Designing a nanobody against proteinase inhibitor I13

How can a binder grip a surface made mostly of loops, where oily side chains lie among charged groups and exposed backbone? It must cover the nonpolar patches while giving any polar group it buries a partner in place of water. That is the problem posed by our target, proteinase inhibitor I13 (potato inhibitor I) from Handroanthus impetiginosus. All structures and binding effects here are computed, and none has been tested experimentally.

Target sequence: MKNQTQILKSPMETIKHNNLRMPTQGLCEGKQSWPELVGYCGGIAVKIIEKESPGTHAIIVPPDQKNLPLNFVCGRVFVLVDEKGIVERIPIMG

Starting nanobody: EVQLVESGGGLVQTGGSLRLSCTASGSISRFGRMGWYRQVPGTQYELVAGIWDGGYTGYEDSVKGRFTISRDNAKNTLYLQMNSLKPEDTGMYYCAGIDSYSGSFSWGQGTQVTVSS

Here is the predicted structure of the unmutated complex.
Amino acid sequence: MKNQTQILKSPMETIKHNNLRMPTQGLCEGKQSWPELVGYCGGIAVKIIEKESPGTHAIIVPPDQKNLPLNFVCGRVFVLVDEKGIVERIPIMG
Amino acid sequence: EVQLVESGGGLVQTGGSLRLSCTASGSISRFGRMGWYRQVPGTQYELVAGIWDGGYTGYEDSVKGRFTISRDNAKNTLYLQMNSLKPEDTGMYYCAGIDSYSGSFSWGQGTQVTVSS
Repeated sequence: MKNQTQILKSPMETIKHNNLRMPTQGLCEGKQSWPELVGYCGGIAVKIIEKESPGTHAIIVPPDQKNLPLNFVCGRVFVLVDEKGIVERIPIMG
Repeated sequence: EVQLVESGGGLVQTGGSLRLSCTASGSISRFGRMGWYRQVPGTQYELVAGIWDGGYTGYEDSVKGRFTISRDNAKNTLYLQMNSLKPEDTGMYYCAGIDSYSGSFSWGQGTQVTVSS
């Protein structure tokens, strides 16, 4: 992990200059999780996320897409939907 | 609250395999996203594999096809199967998880992987 978007801080790493960990809620400012959106239509969930967190980009991920980008990005929320387009997992920042 | 503990590291020759384990003191089902990071001393942490709730996965390009991330909810354990190991895979490997409800990170203490020529 580089010190870019994948930098992490670990308690066990406090004795090292490399003891960084991924951004927490304080580093990705604002709301980090939308548990209340499970069961919503994905398109509606996207609109709610982007309205509640201006500058955040919500991206619908269909169930047949088995891979996601590895990096952690503030201002990005994957909205994981089932085959009917319904949010099936809690959307989280990253 | 939830503690993560890595194991399974060791010394292995090029071309060998290791399986890393990350055991949680609480339920790993709470984590919406988990991953394995590695660090070569003097460098930044590198995220090498991730798994999201729902089974979506992602891999760093240099490990695709060789590493497989998985989790076993019954054993409360995250795994990293590492095949066809290379010297450049040497490093300290850390398990991490992101709580679905809070977005907070948890880290393990690390397990050393050393791949000899």

Numbering runs sequentially along each chain, without an antibody scheme. The nanobody's binding loops are CDR1, CDR2 and CDR3, and each round modifies the best design so far.

1. Suppose the nanobody carries Arg33Asp + Ser100Lys. Does it become a poorer binder? Prediction: yes, a far poorer one. In CDR1, Arg33 hydrogen-bonds to the target backbone at Leu70, Asn71 and Gly94, while Ser100 in CDR3 rests against target Ile90. The variant cannot be placed reliably. A short acid probably cannot replace arginine's bonds, but either replacement could be responsible.

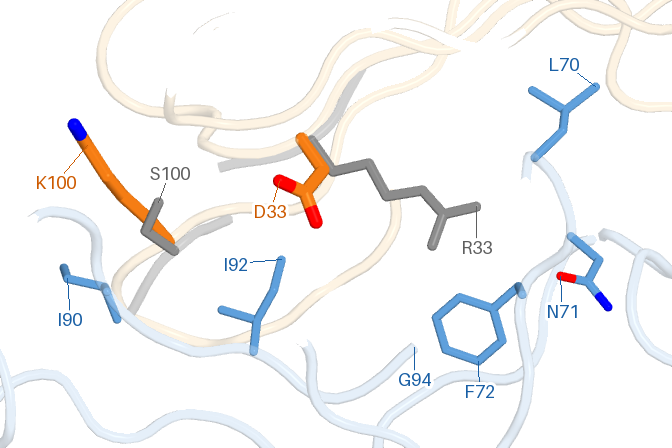
Arg33Asp + Ser100Lys overlaid on the earlier pose near target Leu70, Phe72 and Ile90, with old side chains gray, new ones orange and target residues blue. These views use one predicted model apiece and draw its polar contacts as dashes; the text counts only contacts that most of the models share.

2. Compared with the best design so far, does Gly54Asp improve binding? Prediction: no, modeled binding declines sharply. This CDR2 glycine only grazes target Arg89. An acid might seem a natural partner, but no dependable complex emerges. Crowding or repulsion from nearby target Glu88 may outweigh the attraction.

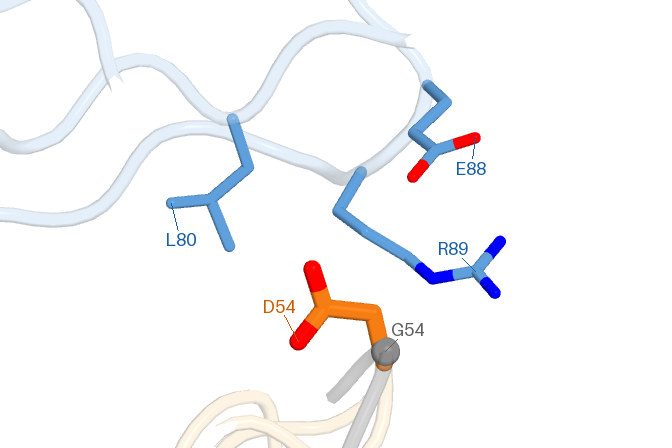
Gly54Asp overlaid on the earlier pose, with target Leu80, Glu88 and Arg89.

3. Should you prioritize Gly32Leu + Gly58Pro? Prediction: no, expected binding falls steeply. Gly32 in CDR1 lightly touches target Ile92, and Gly58 in CDR2 brushes target Leu68 and Leu70. Both replacements add bulk and restrict the backbone, but the variant's placement is uncertain and their effects cannot be separated.

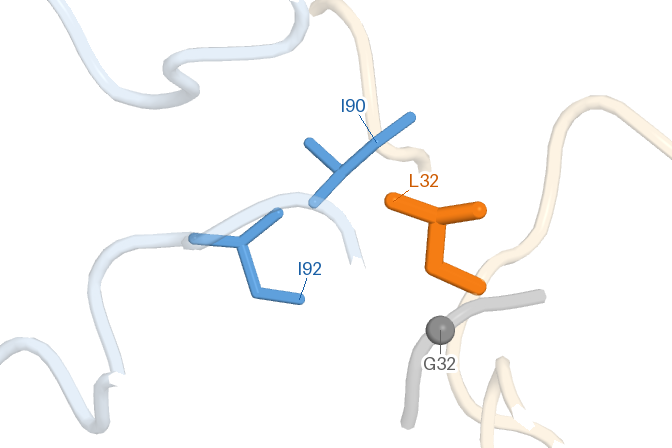
Gly32Leu beside target Ile90 and Ile92.

4. Suppose Gly55Asp is present. Is the binder poorer? Prediction: no, it is better, and the replacement is kept. This CDR2 position only skims target Lys66, before and after. Nearby, binder Gly54 gains a backbone hydrogen bond to that lysine, while binder Thr57 loses its bond to target Asn67. The benefit may come from a small loop adjustment or longer-range attraction between acid and lysine.

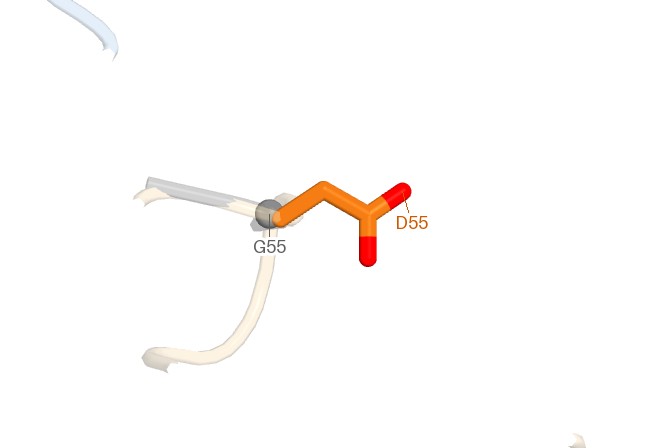
Gly55Asp, with no target residue close enough to draw.

5. Does Arg33Tyr + Tyr56Glu + Gly58Asn improve on the best design so far? Prediction: no, computed binding declines greatly. In CDR2, Tyr56 nestles among target Val61, Gln65, Lys66, Leu68 and Leu80, a partly oily setting that probably suits glutamate poorly. The variant also gives up Arg33's bonding group and enlarges Gly58. With no trustworthy pose, the cause stays open.

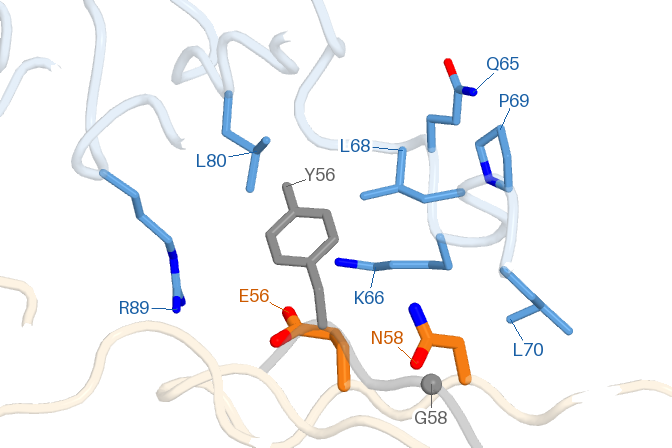
Tyr56Glu + Gly58Asn near target Lys66, Leu68, Leu70 and Leu80.

6. Is Gly50Glu + Phe105Val worth prioritizing? Prediction: no, binding is expected to fall a long way. Gly50 in CDR2 just reaches target Leu70, and Phe105 in CDR3 lies against target Thr24 and Phe72. The new contacts are unresolved. A charge beside leucine could be costly, as could losing the aromatic ring.

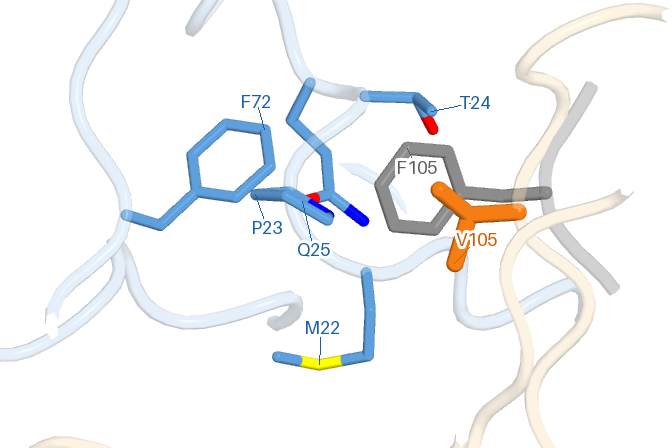
Phe105Val with target Met22, Pro23, Thr24 and Phe72.

7. Suppose Gly32Leu comes alone. Is the binder poorer? Prediction: yes, much poorer. Expanding the glycine's faint contact with target Ile92 into hydrophobic packing sounds reasonable, yet no convincing pose results. CDR1 may need glycine's small size or backbone freedom here. This replacement could by itself account for round 3.

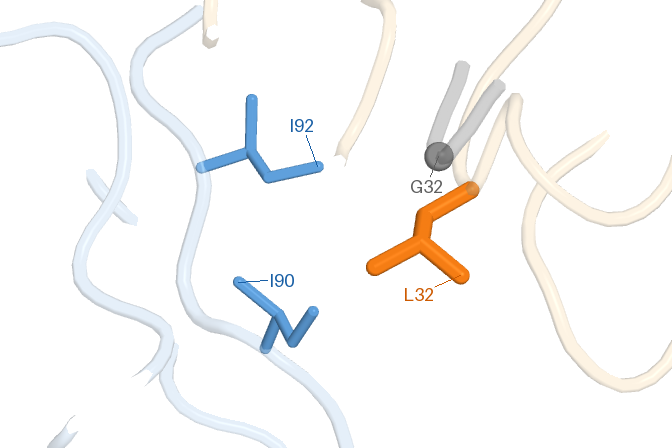
Gly32Leu near target Ile90 and Ile92.

8. Does the Tyr59Phe version bind better than the best design so far? Prediction: no, modeled binding is on a par, and Tyr59 stays. Either ring at this CDR2 position makes only glancing contact with target Leu70, which suggests that the hydroxyl contributes little.

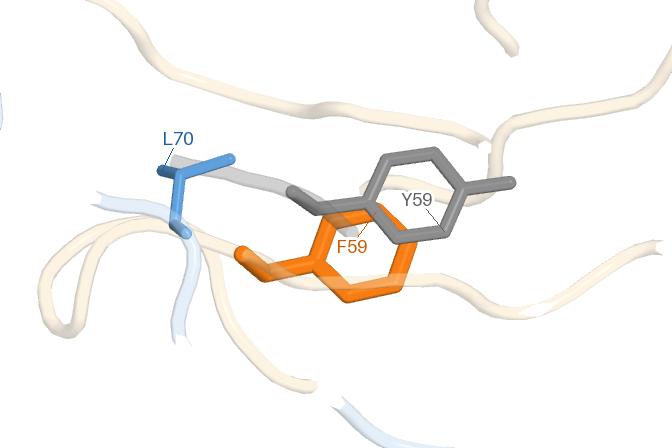
Tyr59Phe beside target Leu70.

9. Should you prioritize Ser100Ala + Gly103Met? Prediction: yes, expected binding rises, and both carry forward. In CDR3, Ala100 preserves the backbone hydrogen bond to target Ser33 and the packing against target Ile90. Where Gly103 hardly reached target Gln32, methionine's flexible, nonpolar chain lies across target Gln32, Ser33 and Ile92. That added packing is the likelier cause, though it is not isolated. Meanwhile, binder Arg33 loses its bond to target Asn71, and binder Phe105 leaves target Phe72.

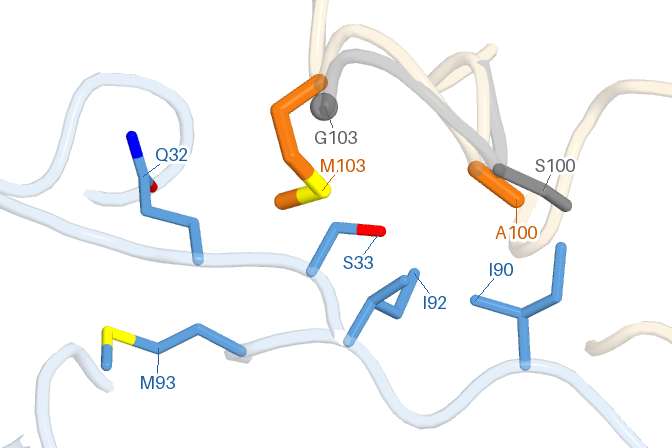
Ser100Ala + Gly103Met with target Gln32, Ser33, Ile90 and Ile92.

10. Suppose Asp53Gly + Ser104Ala is present. Does binding suffer? Prediction: no, it is about as good as before, and the pair is not adopted. Removing Asp53 from CDR2 breaks a salt bridge to target Arg89, while Ala104 in CDR3 merely brushes target Gln25. Binder Asp55 now forms a salt bridge with target Lys66, perhaps compensating, although binder Gly54 loses its bond to that lysine.

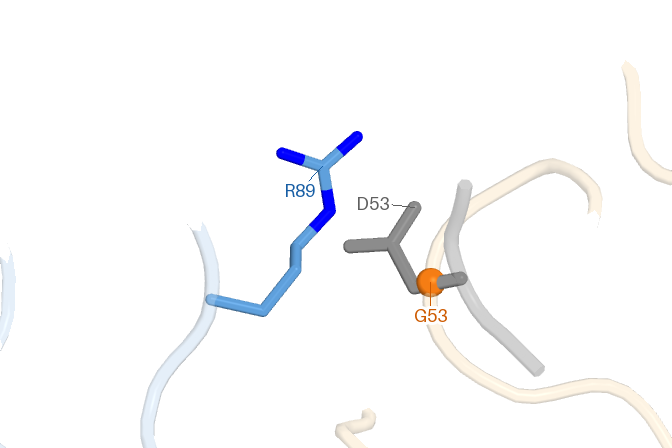
Asp53Gly beside target Arg89.

11. Does Gly54Gln + Thr57Asn + Ala100Asn improve on the best design so far? Prediction: no, computed binding declines sharply. The original residues all hydrogen-bond through their backbones: Gly54 to target Lys66, Thr57 to target Lys66 and Leu68, and Ala100 to target Ser33. New side chains could disturb these close approaches, but there is no reliable complex to show which does.

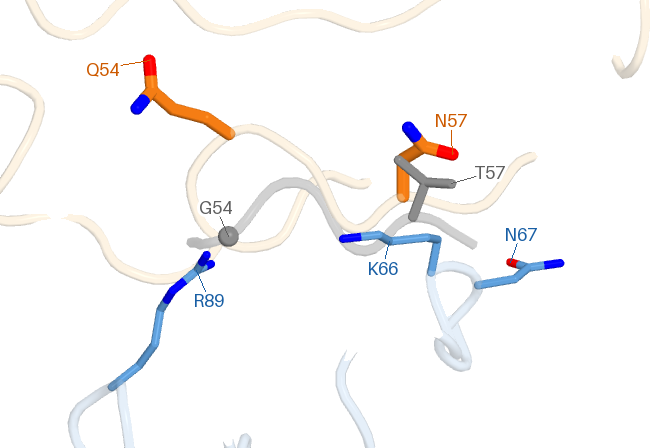
Gly54Gln + Thr57Asn near target Lys66, Asn67 and Arg89.

12. Does Ser104Ala alone deserve priority? Prediction: not particularly, as modeled binding is essentially unchanged, so serine stays. Serine has no stable target contact, and alanine only grazes target Gln25. Binder Tyr56 also picks up target Pro63, without evident benefit. Read alongside round 10, this suggests that Asp53Gly is roughly neutral too.

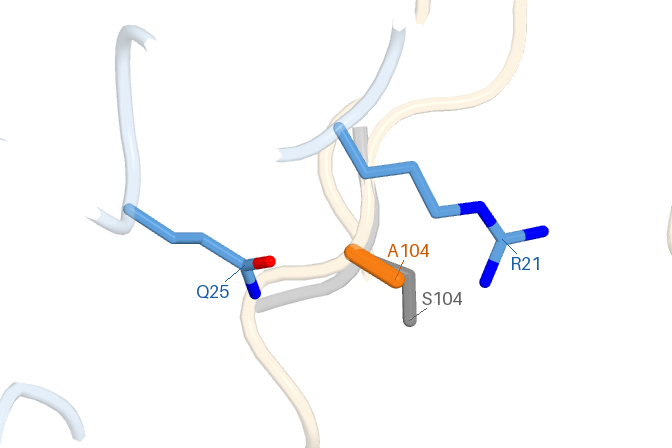
Ser104Ala with target Arg21 and Gln25.

13. Suppose the binder carries Gly58Leu. Is it poorer? Prediction: yes, by a wide margin. Gly58 sits by target Leu68 and Leu70, directly after binder Thr57, which pairs with the target backbone. Although leucine matches those oily neighbors, the variant finds no credible pose. A plausible reading is that its bulk holds the backbones apart.

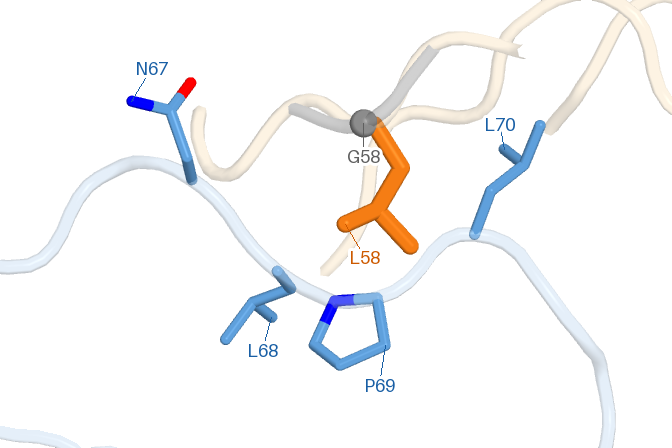
Gly58Leu overlaid on the earlier pose, with target Asn67, Leu68, Pro69 and Leu70.

14. Does Gly58Trp + Phe105Val bind better than the best design so far? Prediction: no, expected binding is far weaker. Phe105 at this stage leans on target Met12, and the variant's contacts cannot be assigned. After round 13, crowding at binder position 58 is the natural suspect, though valine may contribute.

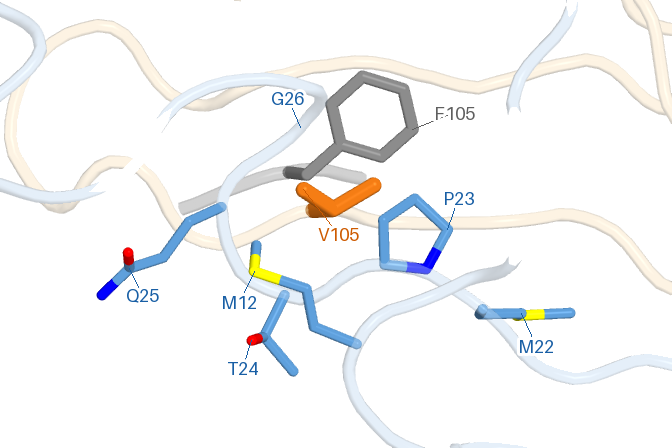
Phe105Val near target Met12, Met22, Pro23 and Thr24.

15. Should you prioritize Tyr56Arg? Prediction: there is no particular reason to, as computed binding holds level, and tyrosine stays. Arginine retains packing against target Lys66, Leu68 and Leu80, hydrogen-bonds to the backbone of target Pro62 and forms a salt bridge with target Glu88. However, the binder shifts, losing packing against target Val61 and Gln65 along with its Gly54 hydrogen bond. Gains and losses appear to cancel.

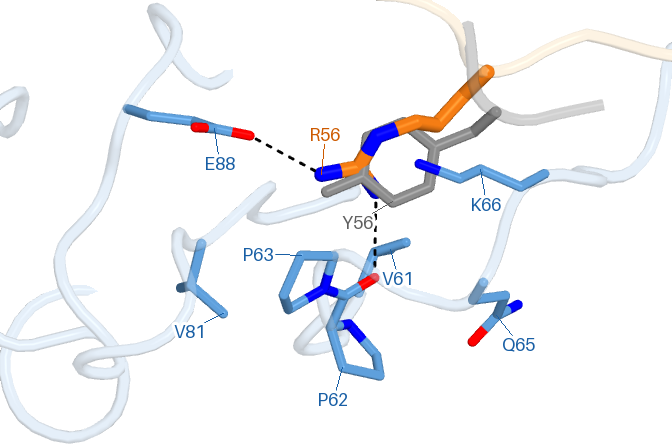
Tyr56Arg among target Val61, Pro62, Lys66 and Glu88.

16. Suppose Gly54Ser + Tyr56Arg is present. Is the binder poorer? Prediction: no, it is about as good, and neither replacement is kept. The pose shifts and Arg56 again pairs with target Glu88, while Ser54 makes no lasting contact. Binder Asp53 loses target Arg89, but binder Asp55 gains a salt bridge to target Lys66. Position 54 thus seems to tolerate a small neutral side chain, at least alongside Arg56.

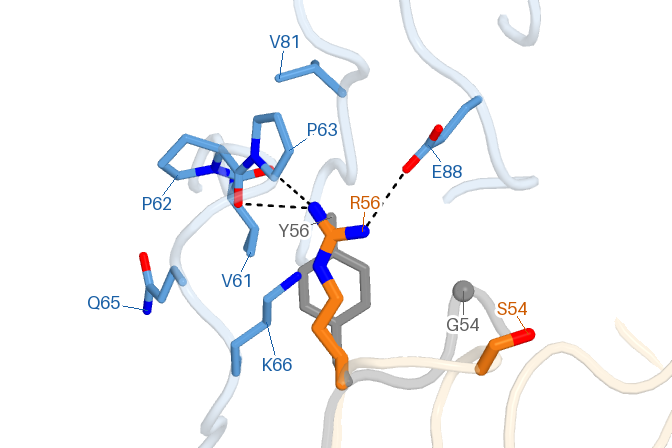
Gly54Ser + Tyr56Arg with target Val61, Pro62, Lys66 and Glu88.

17. Does Tyr59Val + Tyr101Arg + Phe105Ile improve on the best design so far? Prediction: yes, modeled binding improves, and all three are kept. Val59 touches target Leu70 as lightly as tyrosine did. In CDR3, Arg101 retains packing against target Ile90 but gives up Pro35, and Ile105 trades target Met12 for Pro23 and Thr24. The binder's framework Glu60 also settles against target Leu70. A better fit at position 105 is plausible, but no single replacement can claim the gain.

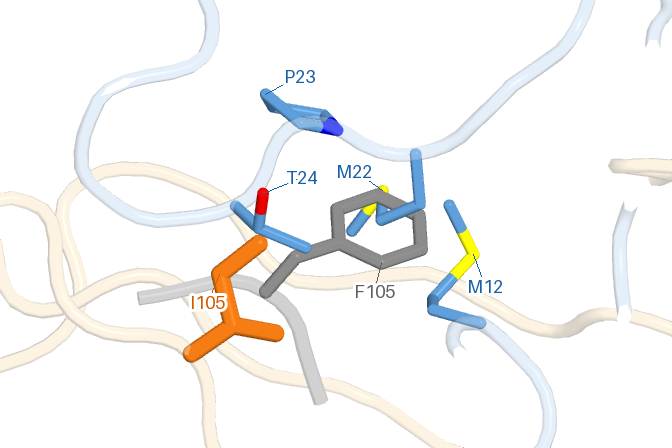
Phe105Ile with target Met12, Met22, Pro23 and Thr24.

18. Should you prioritize Arg101Tyr + Met103Gly? Prediction: no, expected binding falls steeply. Tyr101 still meets target Ile90, but Gly103 only skims target Gln32 and Ser33 and loses Ile92. The binder shifts, and its Tyr56 parts from target Val61 and Leu80. The contacts suggest that methionine acts as an anchor, although the two reversions are tested together.

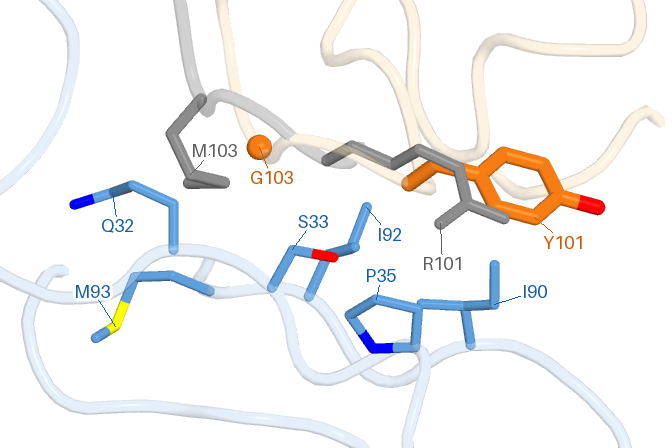
Arg101Tyr + Met103Gly near target Gln32, Ser33, Ile90 and Ile92.

The best design overall comes from round 17 and carries Gly55Asp + Tyr59Val + Ser100Ala + Tyr101Arg + Gly103Met + Phe105Ile. It is predicted to bind far better than the starting nanobody, with a confidently modeled interface.

Final sequence: EVQLVESGGGLVQTGGSLRLSCTASGSISRFGRMGWYRQVPGTQYELVAGIWDGDYTGVEDSVKGRFTISRDNAKNTLYLQMNSLKPEDTGMYYCAGIDARSMSISWGQGTQVTVSS

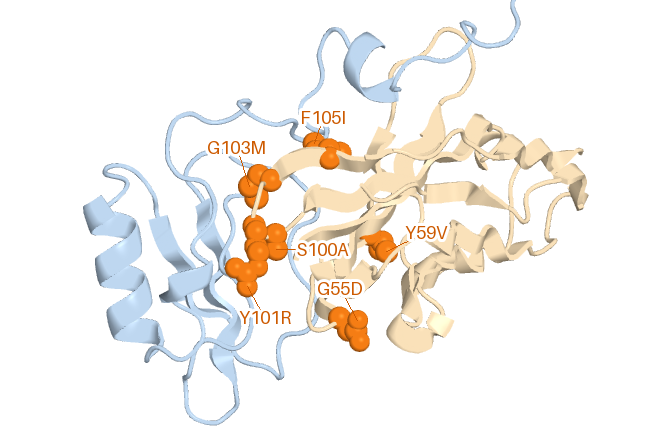
The whole final complex, with the target pale blue, the binder pale orange and side chains that differ from the start as orange spheres.

What does this target want from a binder? The predictions favor a CDR2 that lies close along target Lys66 to Leu70, secured by backbone hydrogen bonds from binder Gly54 and Thr57. They favor aspartate at binder position 55, near target Lys66, and a large side chain at 56, tyrosine or arginine, to cover target Leu68 and Leu80. Binder Arg33 bonds to the target backbone and seems worth retaining, though it is never replaced alone.

In CDR3, the favored combination supplies nonpolar packing: small Ala100 and long Arg101 against target Ile90, flexible Met103 across target Gln32, Ser33 and Ile92, and branched Ile105 against target Pro23 and Thr24. Binder positions 59 and 104 appear tolerant of modest changes.

The predictions disfavor bulk at binder Gly32 and Gly58, aspartate at 54, and undoing Arg101 and Met103 together. Variants with new salt bridges bring no net predicted gain, so the models favor preserving the close backbone fit and adding packing where there is room.